Nanobody replacements against an ACT domain-containing protein from the Telluria group

Target sequence, possibly one domain of the protein: MPIPAPPRYSGSMELHEKIFRLRVERDVATATMETVLAVLRRGGLGLHSLSMAPGRHGVDVHVRVQADAPEPLLLCRLRLCNIIGVLKIRELPSAPDRRT

Starting nanobody, the binder: QVQLVESGGGLVQAGGSLRLSCAASGSTSPFFLMGWYRQAPGKQRDFLAVIDINGNTEYADSVKGRFTISRDNAKNTAYLQMNSLKVEDTAVYYCAAAYPDDPTLRYWGQGTQVTVSS

Co-folded model of the target and the binder:
Amino acid sequence: MPIPAPPRYSGSMELHEKIFRLRVERDVATATMETVLAVLRRGGLGLHSLSMAPGRHGVDVHVRVQADAPEPLLLCRLRLCNIIGVLKIRELPSAPDRRT
Amino acid sequence: QVQLVESGGGLVQAGGSLRLSCAASGSTSPFFLMGWYRQAPGKQRDFLAVIDINGNTEYADSVKGRFTISRDNAKNTAYLQMNSLKVEDTAVYYCAAAYPDDPTLRYWGQGTQVTVSS
Repeated sequence: MPIPAPPRYSGSMELHEKIFRLRVERDVATATMETVLAVLRRGGLGLHSLSMAPGRHGVDVHVRVQADAPEPLLLCRLRLCNIIGVLKIRELPSAPDRRT
Repeated sequence: QVQLVESGGGLVQAGGSLRLSCAASGSTSPFFLMGWYRQAPGKQRDFLAVIDINGNTEYADSVKGRFTISRDNAKNTAYLQMNSLKVEDTAVYYCAAAYPDDPTLRYWGQGTQVTVSS
């Protein structure tokens, strides 16, 4: 009776959102951001917004990511923090969004 | 071929503790991610916890403080320590895992029953 991995969607959903602040290594930033975007795409996550600016210790990246459940966002954080060119990851405060 | 086998399920009284194990066979490399899910009859599968190869964890809010995920990379095994169990924790518990190149949690175990009686 094993159940295959479910798709990320189901019936009635709340919108969930997280904001990640990444510090990205400057010398490999383009390749690193390709990998970041691939993680979002393959995970079926919504990209609300993305901003990048130079910082003292790398490139500062803010990415606002959305999903219809909290689990994909938790897995996303772990996948992003393990990307080689991502030097740091922090989650900025946000509240669950109950609008559709 | 890679298989995940859960163990440690059973009957336990409310307030009790139980430790689940998930051993991988047919694999020579540690998984990148290992996680635990559960499903009660007539309900959707719930996420519980996930741990990466470096020991970073994430938990569902409903189990934070009561459940602890850990892993032993040498044995390619994950554990779920469940404390302060409640009747509503009754479910089939599933282990899941992924390698770095897997886009999702690709490997799933057959599940182990946990029954919490009052």

The target site comprises helical residues Thr35, Ala38, Val39, Arg42, Leu74, Leu75, Arg77, Leu78, Arg79 and Asn82, plus loop residues Ile83 and Ile84. It mixes hydrophobic surface with positive charge. Numbering is sequential along each chain, with no antibody scheme, and the binder's variable loops are called CDR1, CDR2 and CDR3.

Nothing here is measured in an assay: all structures and binding effects are computed. Each round is compared with the working design, the best so far.

Problem 1. With p.Leu33Glu/p.Asp52His/p.Glu58Met, does the binder become less sticky toward the target?

Solution. Yes, it is predicted to be far less sticky, and the starting design stays. In that design, CDR1 Leu33 rests on target Leu78, while in CDR2 Asp52 hydrogen-bonds to target Asn82 and Glu58 forms a salt bridge with target Arg77. The variant has no reliable pose. Putting charge against a leucine and removing a salt bridge are both plausible costs.

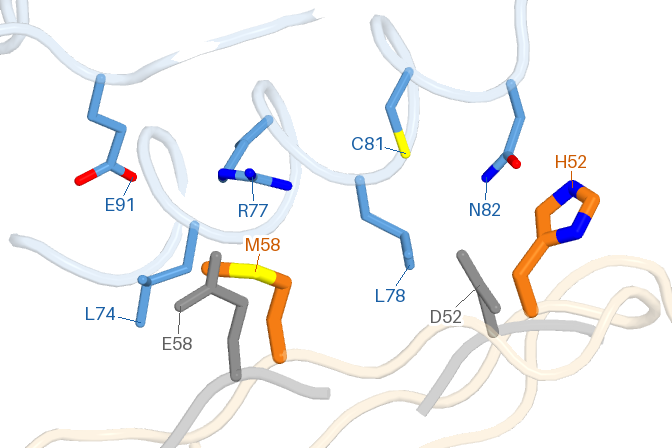
Binder p.Glu58Met/p.Asp52His near target Arg77, Leu78 and Asn82, with old side chains gray, new ones orange and target residues blue. In every panel, a dashed line is a polar contact in that particular model; the text goes by what most predictions agree on, which may be fewer bonds.

Problem 2. Does p.Asp52Ala improve complementarity at the interface?

Solution. Yes, predicted binding improves, and this becomes the working design. Binder Asp52 and its neighbor Asn54 both lose their hydrogen bonds to target Asn82, and Ala52 only grazes target Leu78. Perhaps those bonds do not repay the cost of stripping water from a carboxylate beside a leucine.

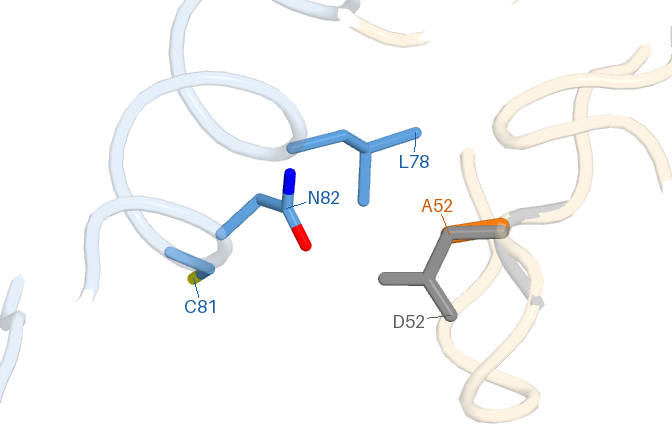
Binder p.Asp52Ala near target Leu78, Cys81 and Asn82.

Problem 3. Is this binder improved by p.Asn56Phe?

Solution. It appears not; predicted binding worsens, so Asn56 stays. This CDR2 residue brushes target Leu78 and Cys81, whereas phenylalanine presses against Cys81. The closer contact does not explain the decline.

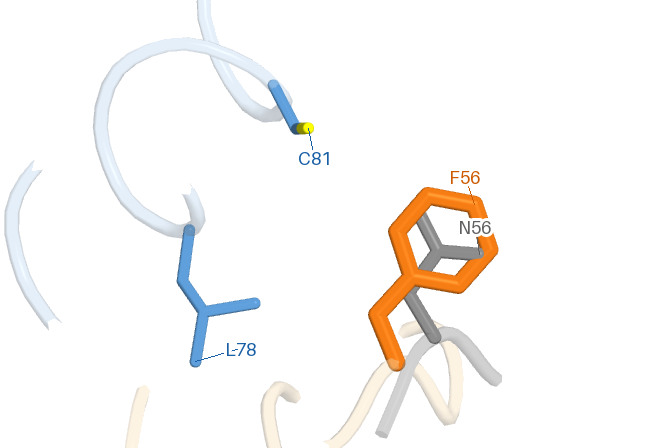
Binder p.Asn56Phe near target Leu78 and Cys81.

Problem 4. Does p.Asn56Leu/p.Tyr59Met/p.Tyr99Leu make the binder less sticky?

Solution. Yes, much less in the prediction, and the set is dropped. The original contacts are light: binder Asn56 with target Leu78 and Cys81, CDR2 Tyr59 with target Leu74, and CDR3 Tyr99 with target Arg79. They do not explain why the variant cannot be placed with confidence.

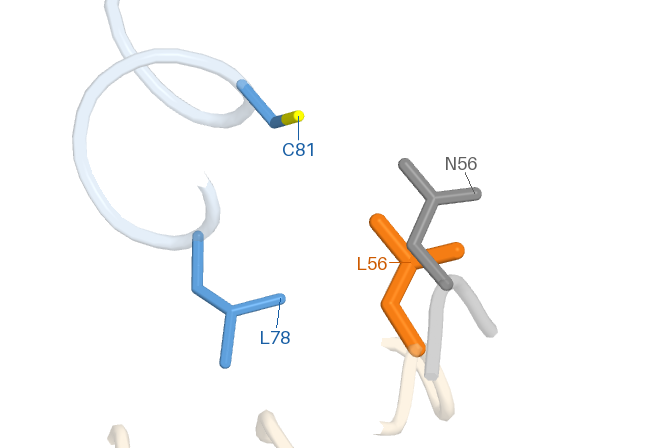
Binder p.Asn56Leu near target Leu78 and Cys81.

Problem 5. Does p.Asn56Tyr give a better fit to the target?

Solution. No, computed binding worsens sharply, and Asn56 again stays. Its slight contact with target Leu78 and Cys81 gives way to an uncertain pose. Together with the phenylalanine result, this suggests that a bulky ring suits this spot poorly.

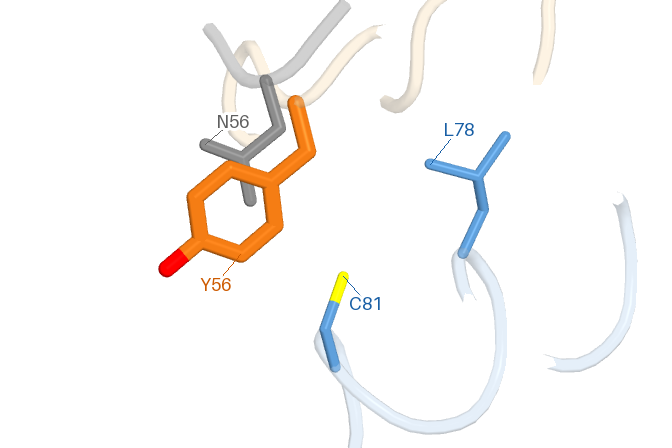
Binder p.Asn56Tyr near target Leu78 and Cys81.

Problem 6. Is the binder improved by p.Ser29Phe/p.Tyr99Arg/p.Asp102Glu/p.Pro103Ser?

Solution. It appears not; predicted binding is far worse, and none is kept. The contacts look much the same. CDR1 position 29 still has no steady partner. In CDR3, Arg99 skims target Arg79, Glu102 keeps a backbone hydrogen bond to it, and Ser103 lies against target Arg42. Charge repulsion or a floppier loop could be responsible, but the contacts cannot say.

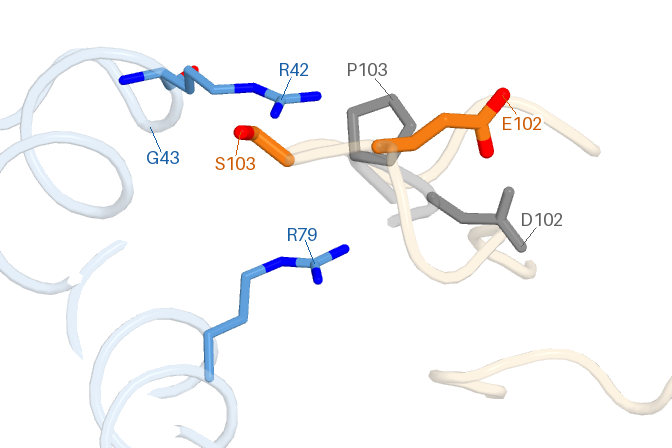
Binder p.Pro103Ser/p.Asp102Glu near target Arg42 and Arg79.

Problem 7. With p.Phe32Asn/p.Ala52Asp/p.Glu58Thr/p.Tyr99Ala, does stickiness fall?

Solution. Yes, it is expected to fall steeply, so the working design stands. The set removes the CDR1 Phe32 ring from target Arg79 and Asn82, undoes the favorable Ala52, and shortens Tyr99. Binder Thr58 also lacks the charge that pairs Glu58 with target Arg77. No dependable pose emerges, and the blame cannot be divided.

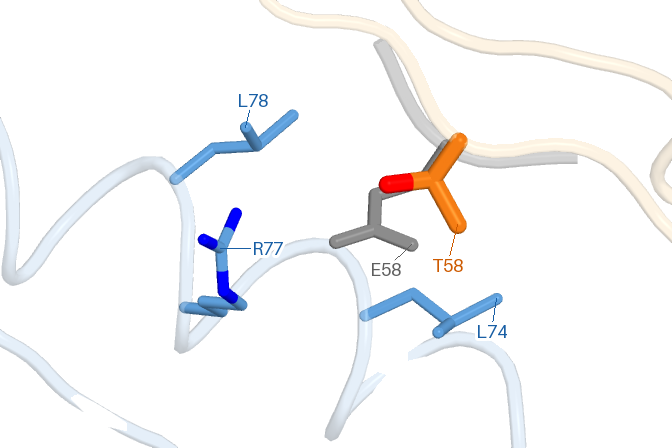
Binder p.Glu58Thr near target Leu74, Arg77 and Leu78, with the variant overlaid on the earlier pose.

Problem 8. Does p.Phe32Tyr/p.Ala52Val/p.Pro103Ile improve complementarity?

Solution. No, modelled binding is far worse, and the set is discarded. Binder Phe32 sits against target Arg79 and Asn82, Ala52 near target Leu78, and Pro103 against target Arg42. All three side chains grow, so crowding may be why the variant finds no convincing placement.

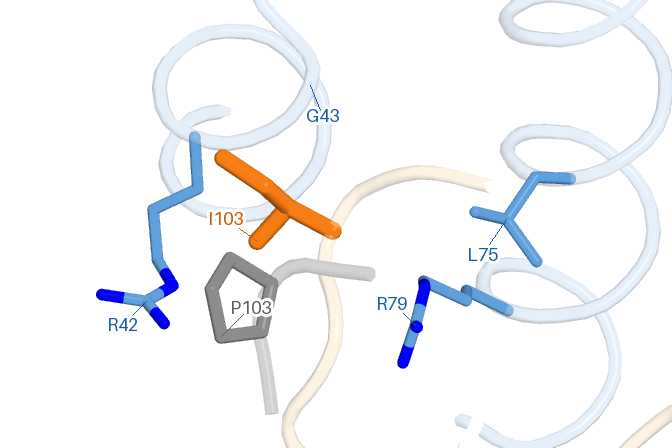
Binder p.Pro103Ile near target Arg42, Leu75 and Arg79.

Problem 9. Is the binder improved by p.Phe32Gly/p.Asn56Ser/p.Thr57Phe?

Solution. It appears so, by a large predicted margin, and all three enter the working design. The pose shifts. Binder Gly32 only grazes target Asn82, Ser56 stays lightly on target Leu78, and CDR2 position 57, previously without a steady partner, gains a backbone hydrogen bond to target Arg77.

Binder Leu33 and the Tyr99 backbone now reach target Asn82, and framework Phe47 trades target Glu71 for Leu75. Binder Glu58 leaves target Leu74, and Asp102 loses its bond to target Arg79. Removing the ring at 32 may let the binder settle differently, though no replacement is isolated.

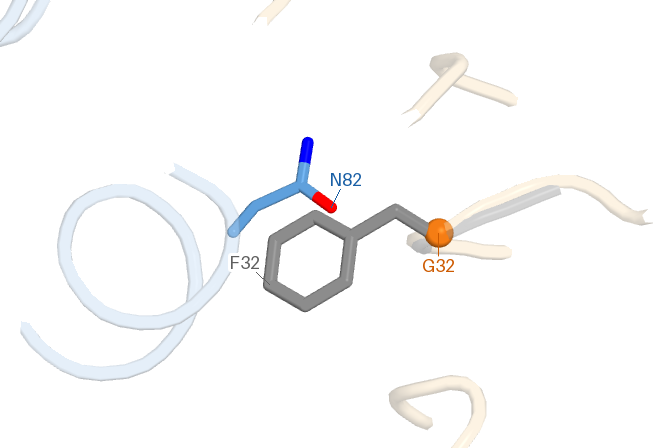
Binder p.Phe32Gly near target Asn82, with the earlier binder overlaid on the variant's pose.

Problem 10. Does p.Ser56Val/p.Pro100Ala/p.Pro103Asn leave the binder less sticky?

Solution. Yes, far less by prediction, and it is not carried forward. In the working design, CDR3 Pro100 covers target Ile84 and Pro103 covers target Ala38, Val39 and Arg42. The variant docks differently, with Val56 on target Leu74, Ala100 on target Leu78 and Asn103 hydrogen-bonded to target Arg79. The prolines may supply both hydrophobic contact and loop rigidity.

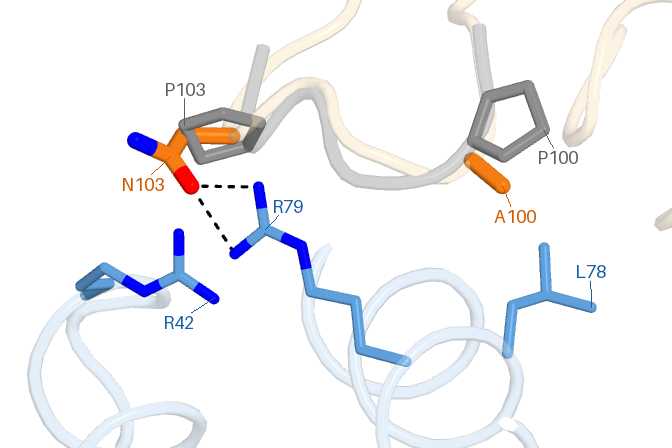
Binder p.Pro103Asn/p.Pro100Ala near target Arg42, Leu78 and Arg79, with the earlier binder overlaid on the variant's pose.

Problem 11. Does p.Ser56Asp/p.Asp101Ser/p.Asp102Glu/p.Arg106Asp improve the interface?

Solution. Yes, predicted binding improves, and this is the new working design. Binder Asp56 forms a salt bridge with target Arg77 and leans on Leu78. In CDR3, Asp106 turns a like-charge encounter with target Arg42 into a salt bridge, and Ser101 preserves the hydrogen bonds to the backbone of target Asn82 and Ile84.

Binder Thr104 takes over from Pro103 in packing against target Arg42. Binder Glu102 loses the backbone bond that Asp102 makes to target Asn82, and Val50 leaves target Leu78. Better charge matching probably outweighs these losses.

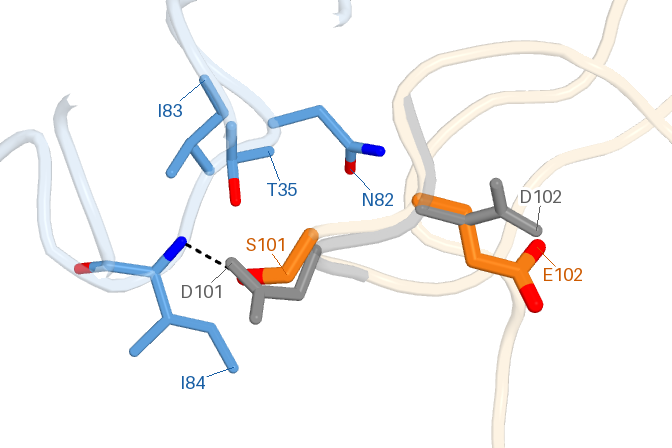
Binder p.Asp101Ser/p.Asp102Glu near target Asn82, Ile83 and Ile84.

Problem 12. Is the binder improved by p.Asp56Asn/p.Pro100Val/p.Pro103Lys?

Solution. It appears not; computed binding is much worse, and the set is rejected. It removes the binder charge facing target Arg77 and the prolines resting on target Ile84, Ala38 and Val39. The pose becomes uncertain. Binder Lys103 may also be unwelcome near target Arg42 and Arg79.

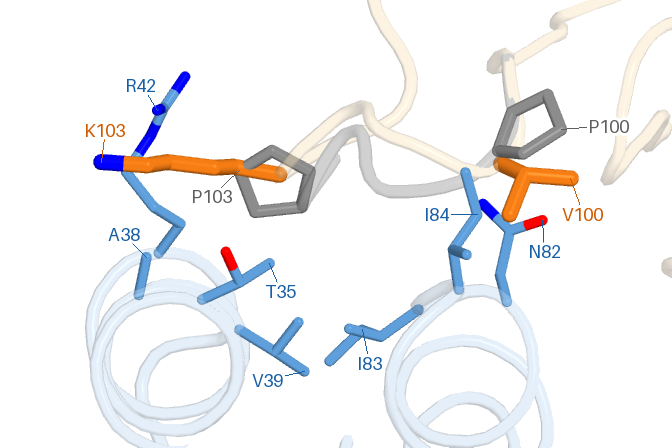
Binder p.Pro103Lys/p.Pro100Val near target Val39, Arg42 and Ile84, with the variant overlaid on the earlier pose.

Problem 13. With p.Gly32Tyr/p.Tyr99Met/p.Pro103Asn, does the binder lose stickiness?

Solution. Yes, a large loss is predicted, so the working design stands. Binder Tyr32 gains packing on target Leu78 and Asn82 and a hydrogen bond to the Leu78 backbone. However, Met99 loses the backbone bond to target Asn82, and Asn103 keeps only target Val39.

The pose shifts: binder Tyr37 meets target Glu71 and Glu58 meets target Leu74, as at the start, while Leu33, Phe47 and Pro100 leave target Asn82, Leu75 and Ile84, respectively. A ring at 32 may obstruct the preferred seating.

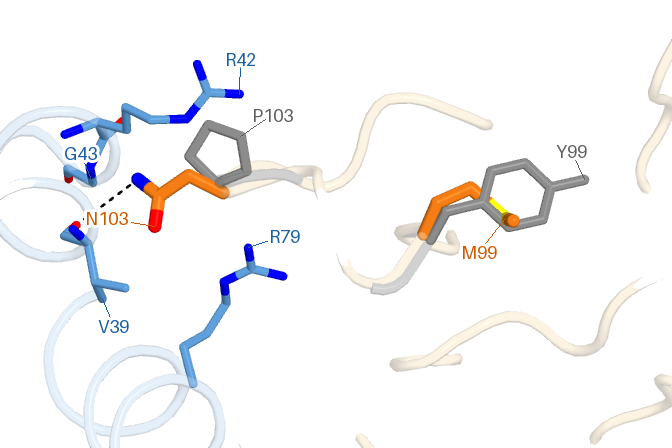
Binder p.Pro103Asn/p.Tyr99Met near target Val39, Arg42 and Arg79, with the earlier binder overlaid on the variant's pose.

Problem 14. Does p.Asp56Asn/p.Glu58Gly/p.Pro100Ala/p.Thr104Asp improve complementarity?

Solution. No, predicted binding worsens greatly, and nothing is kept. Both CDR2 acids paired with target Arg77 disappear, along with the proline on target Ile84 and the threonine hydrogen-bonded to target Arg42. No trustworthy pose remains to show whether binder Asp104 could pair with that arginine.

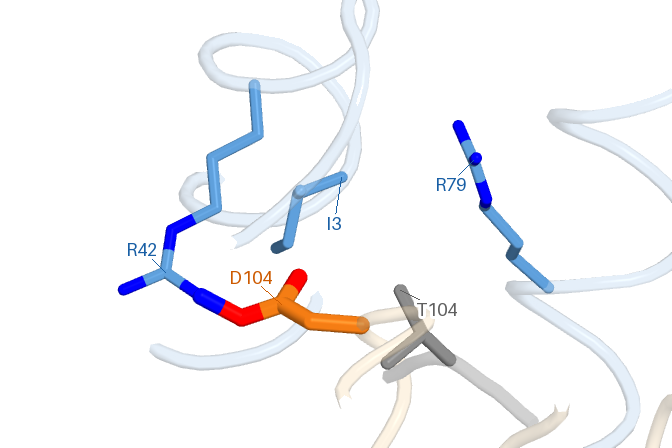
Binder p.Thr104Asp near target Arg42 and Arg79.

Problem 15. Is the binder improved by p.Gly32Glu/p.Phe57Tyr/p.Pro100Ile/p.Ser101Arg?

Solution. It appears not; modelled binding is far worse, and the set is dropped. Binder Gly32 lies near target Asn82, Phe57 skims target Arg77 and Leu78, and Pro100 and Ser101 hold target Ile84. Larger side chains may not fit here, but the variant's pose is too doubtful to tell.

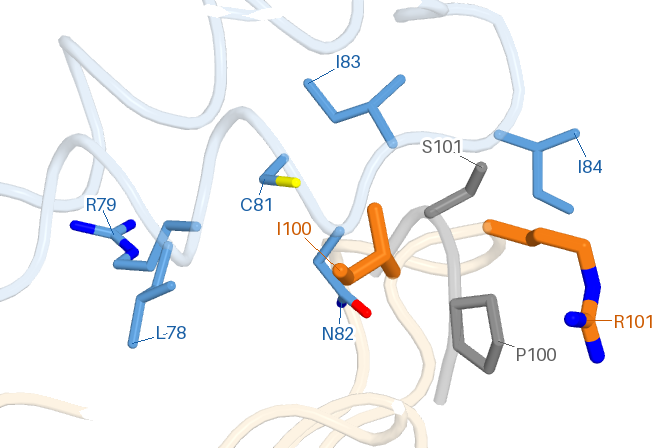
Binder p.Pro100Ile/p.Ser101Arg near target Asn82 and Ile84, with the variant overlaid on the earlier pose.

Problem 16. With p.Asp56Asn alone, does the binder become less sticky?

Solution. Yes, it is predicted to, so Asp56 stays. The salt bridge to target Arg77 and packing on Leu78 fade to light touches, and binder Thr104 loses its hydrogen bond to target Arg42. Since asparagine is about the same size as aspartate, the charge is probably what matters.

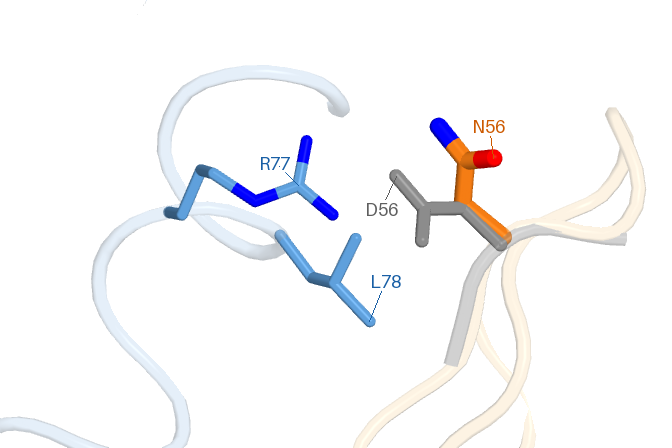
Binder p.Asp56Asn near target Arg77 and Leu78.

Problem 17. Does p.Phe57Trp improve complementarity?

Solution. No, predicted binding is about the same, and Phe57 stays. Its faint contact with target Arg77 and Leu78 becomes a backbone hydrogen bond to Arg77. The larger ring itself seems to add little.

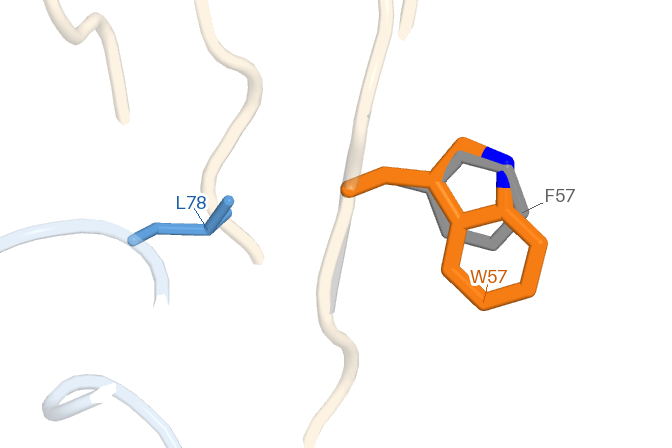
Binder p.Phe57Trp near target Leu78.

The best design comes from round 11. It carries p.Phe32Gly/p.Asp52Ala/p.Asn56Asp/p.Thr57Phe/p.Asp101Ser/p.Asp102Glu/p.Arg106Asp and is predicted to bind far better than the start, with a confidently modelled interface.

Final sequence: QVQLVESGGGLVQAGGSLRLSCAASGSTSPFGLMGWYRQAPGKQRDFLAVIAINGDFEYADSVKGRFTISRDNAKNTAYLQMNSLKVEDTAVYYCAAAYPSEPTLDYWGQGTQVTVSS

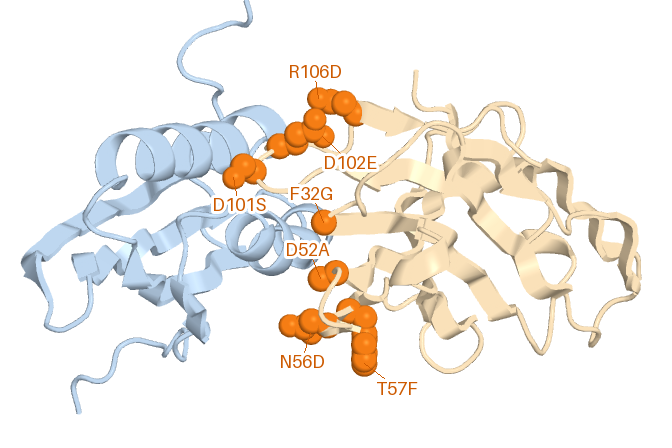
The final complex, with the target pale blue, the binder pale orange and side chains that differ from the start as orange spheres.

The predictions favor acids facing the target's arginines: binder Asp56 and Glu58 at Arg77, and binder Asp106, supported by Thr104, at Arg42. They favor hydrophobic binder residues Leu33, Phe47 and Val50 over the target patch of Leu74, Leu75 and Leu78. In CDR3, the favored design has Pro100 on target Ile84, Pro103 on target Ala38 and Val39, and hydrogen bonds from Tyr99 and Ser101 to target Asn82. Small residues are favored at binder positions 32 and 52, though only Ala52 is tested alone.

The predictions disfavor aromatic rings or loss of the negative charge at binder position 56. Replacing Glu58, Tyr99 or either CDR3 proline, or adding positive charge to CDR3, also looks risky, although that evidence comes only from combined replacements.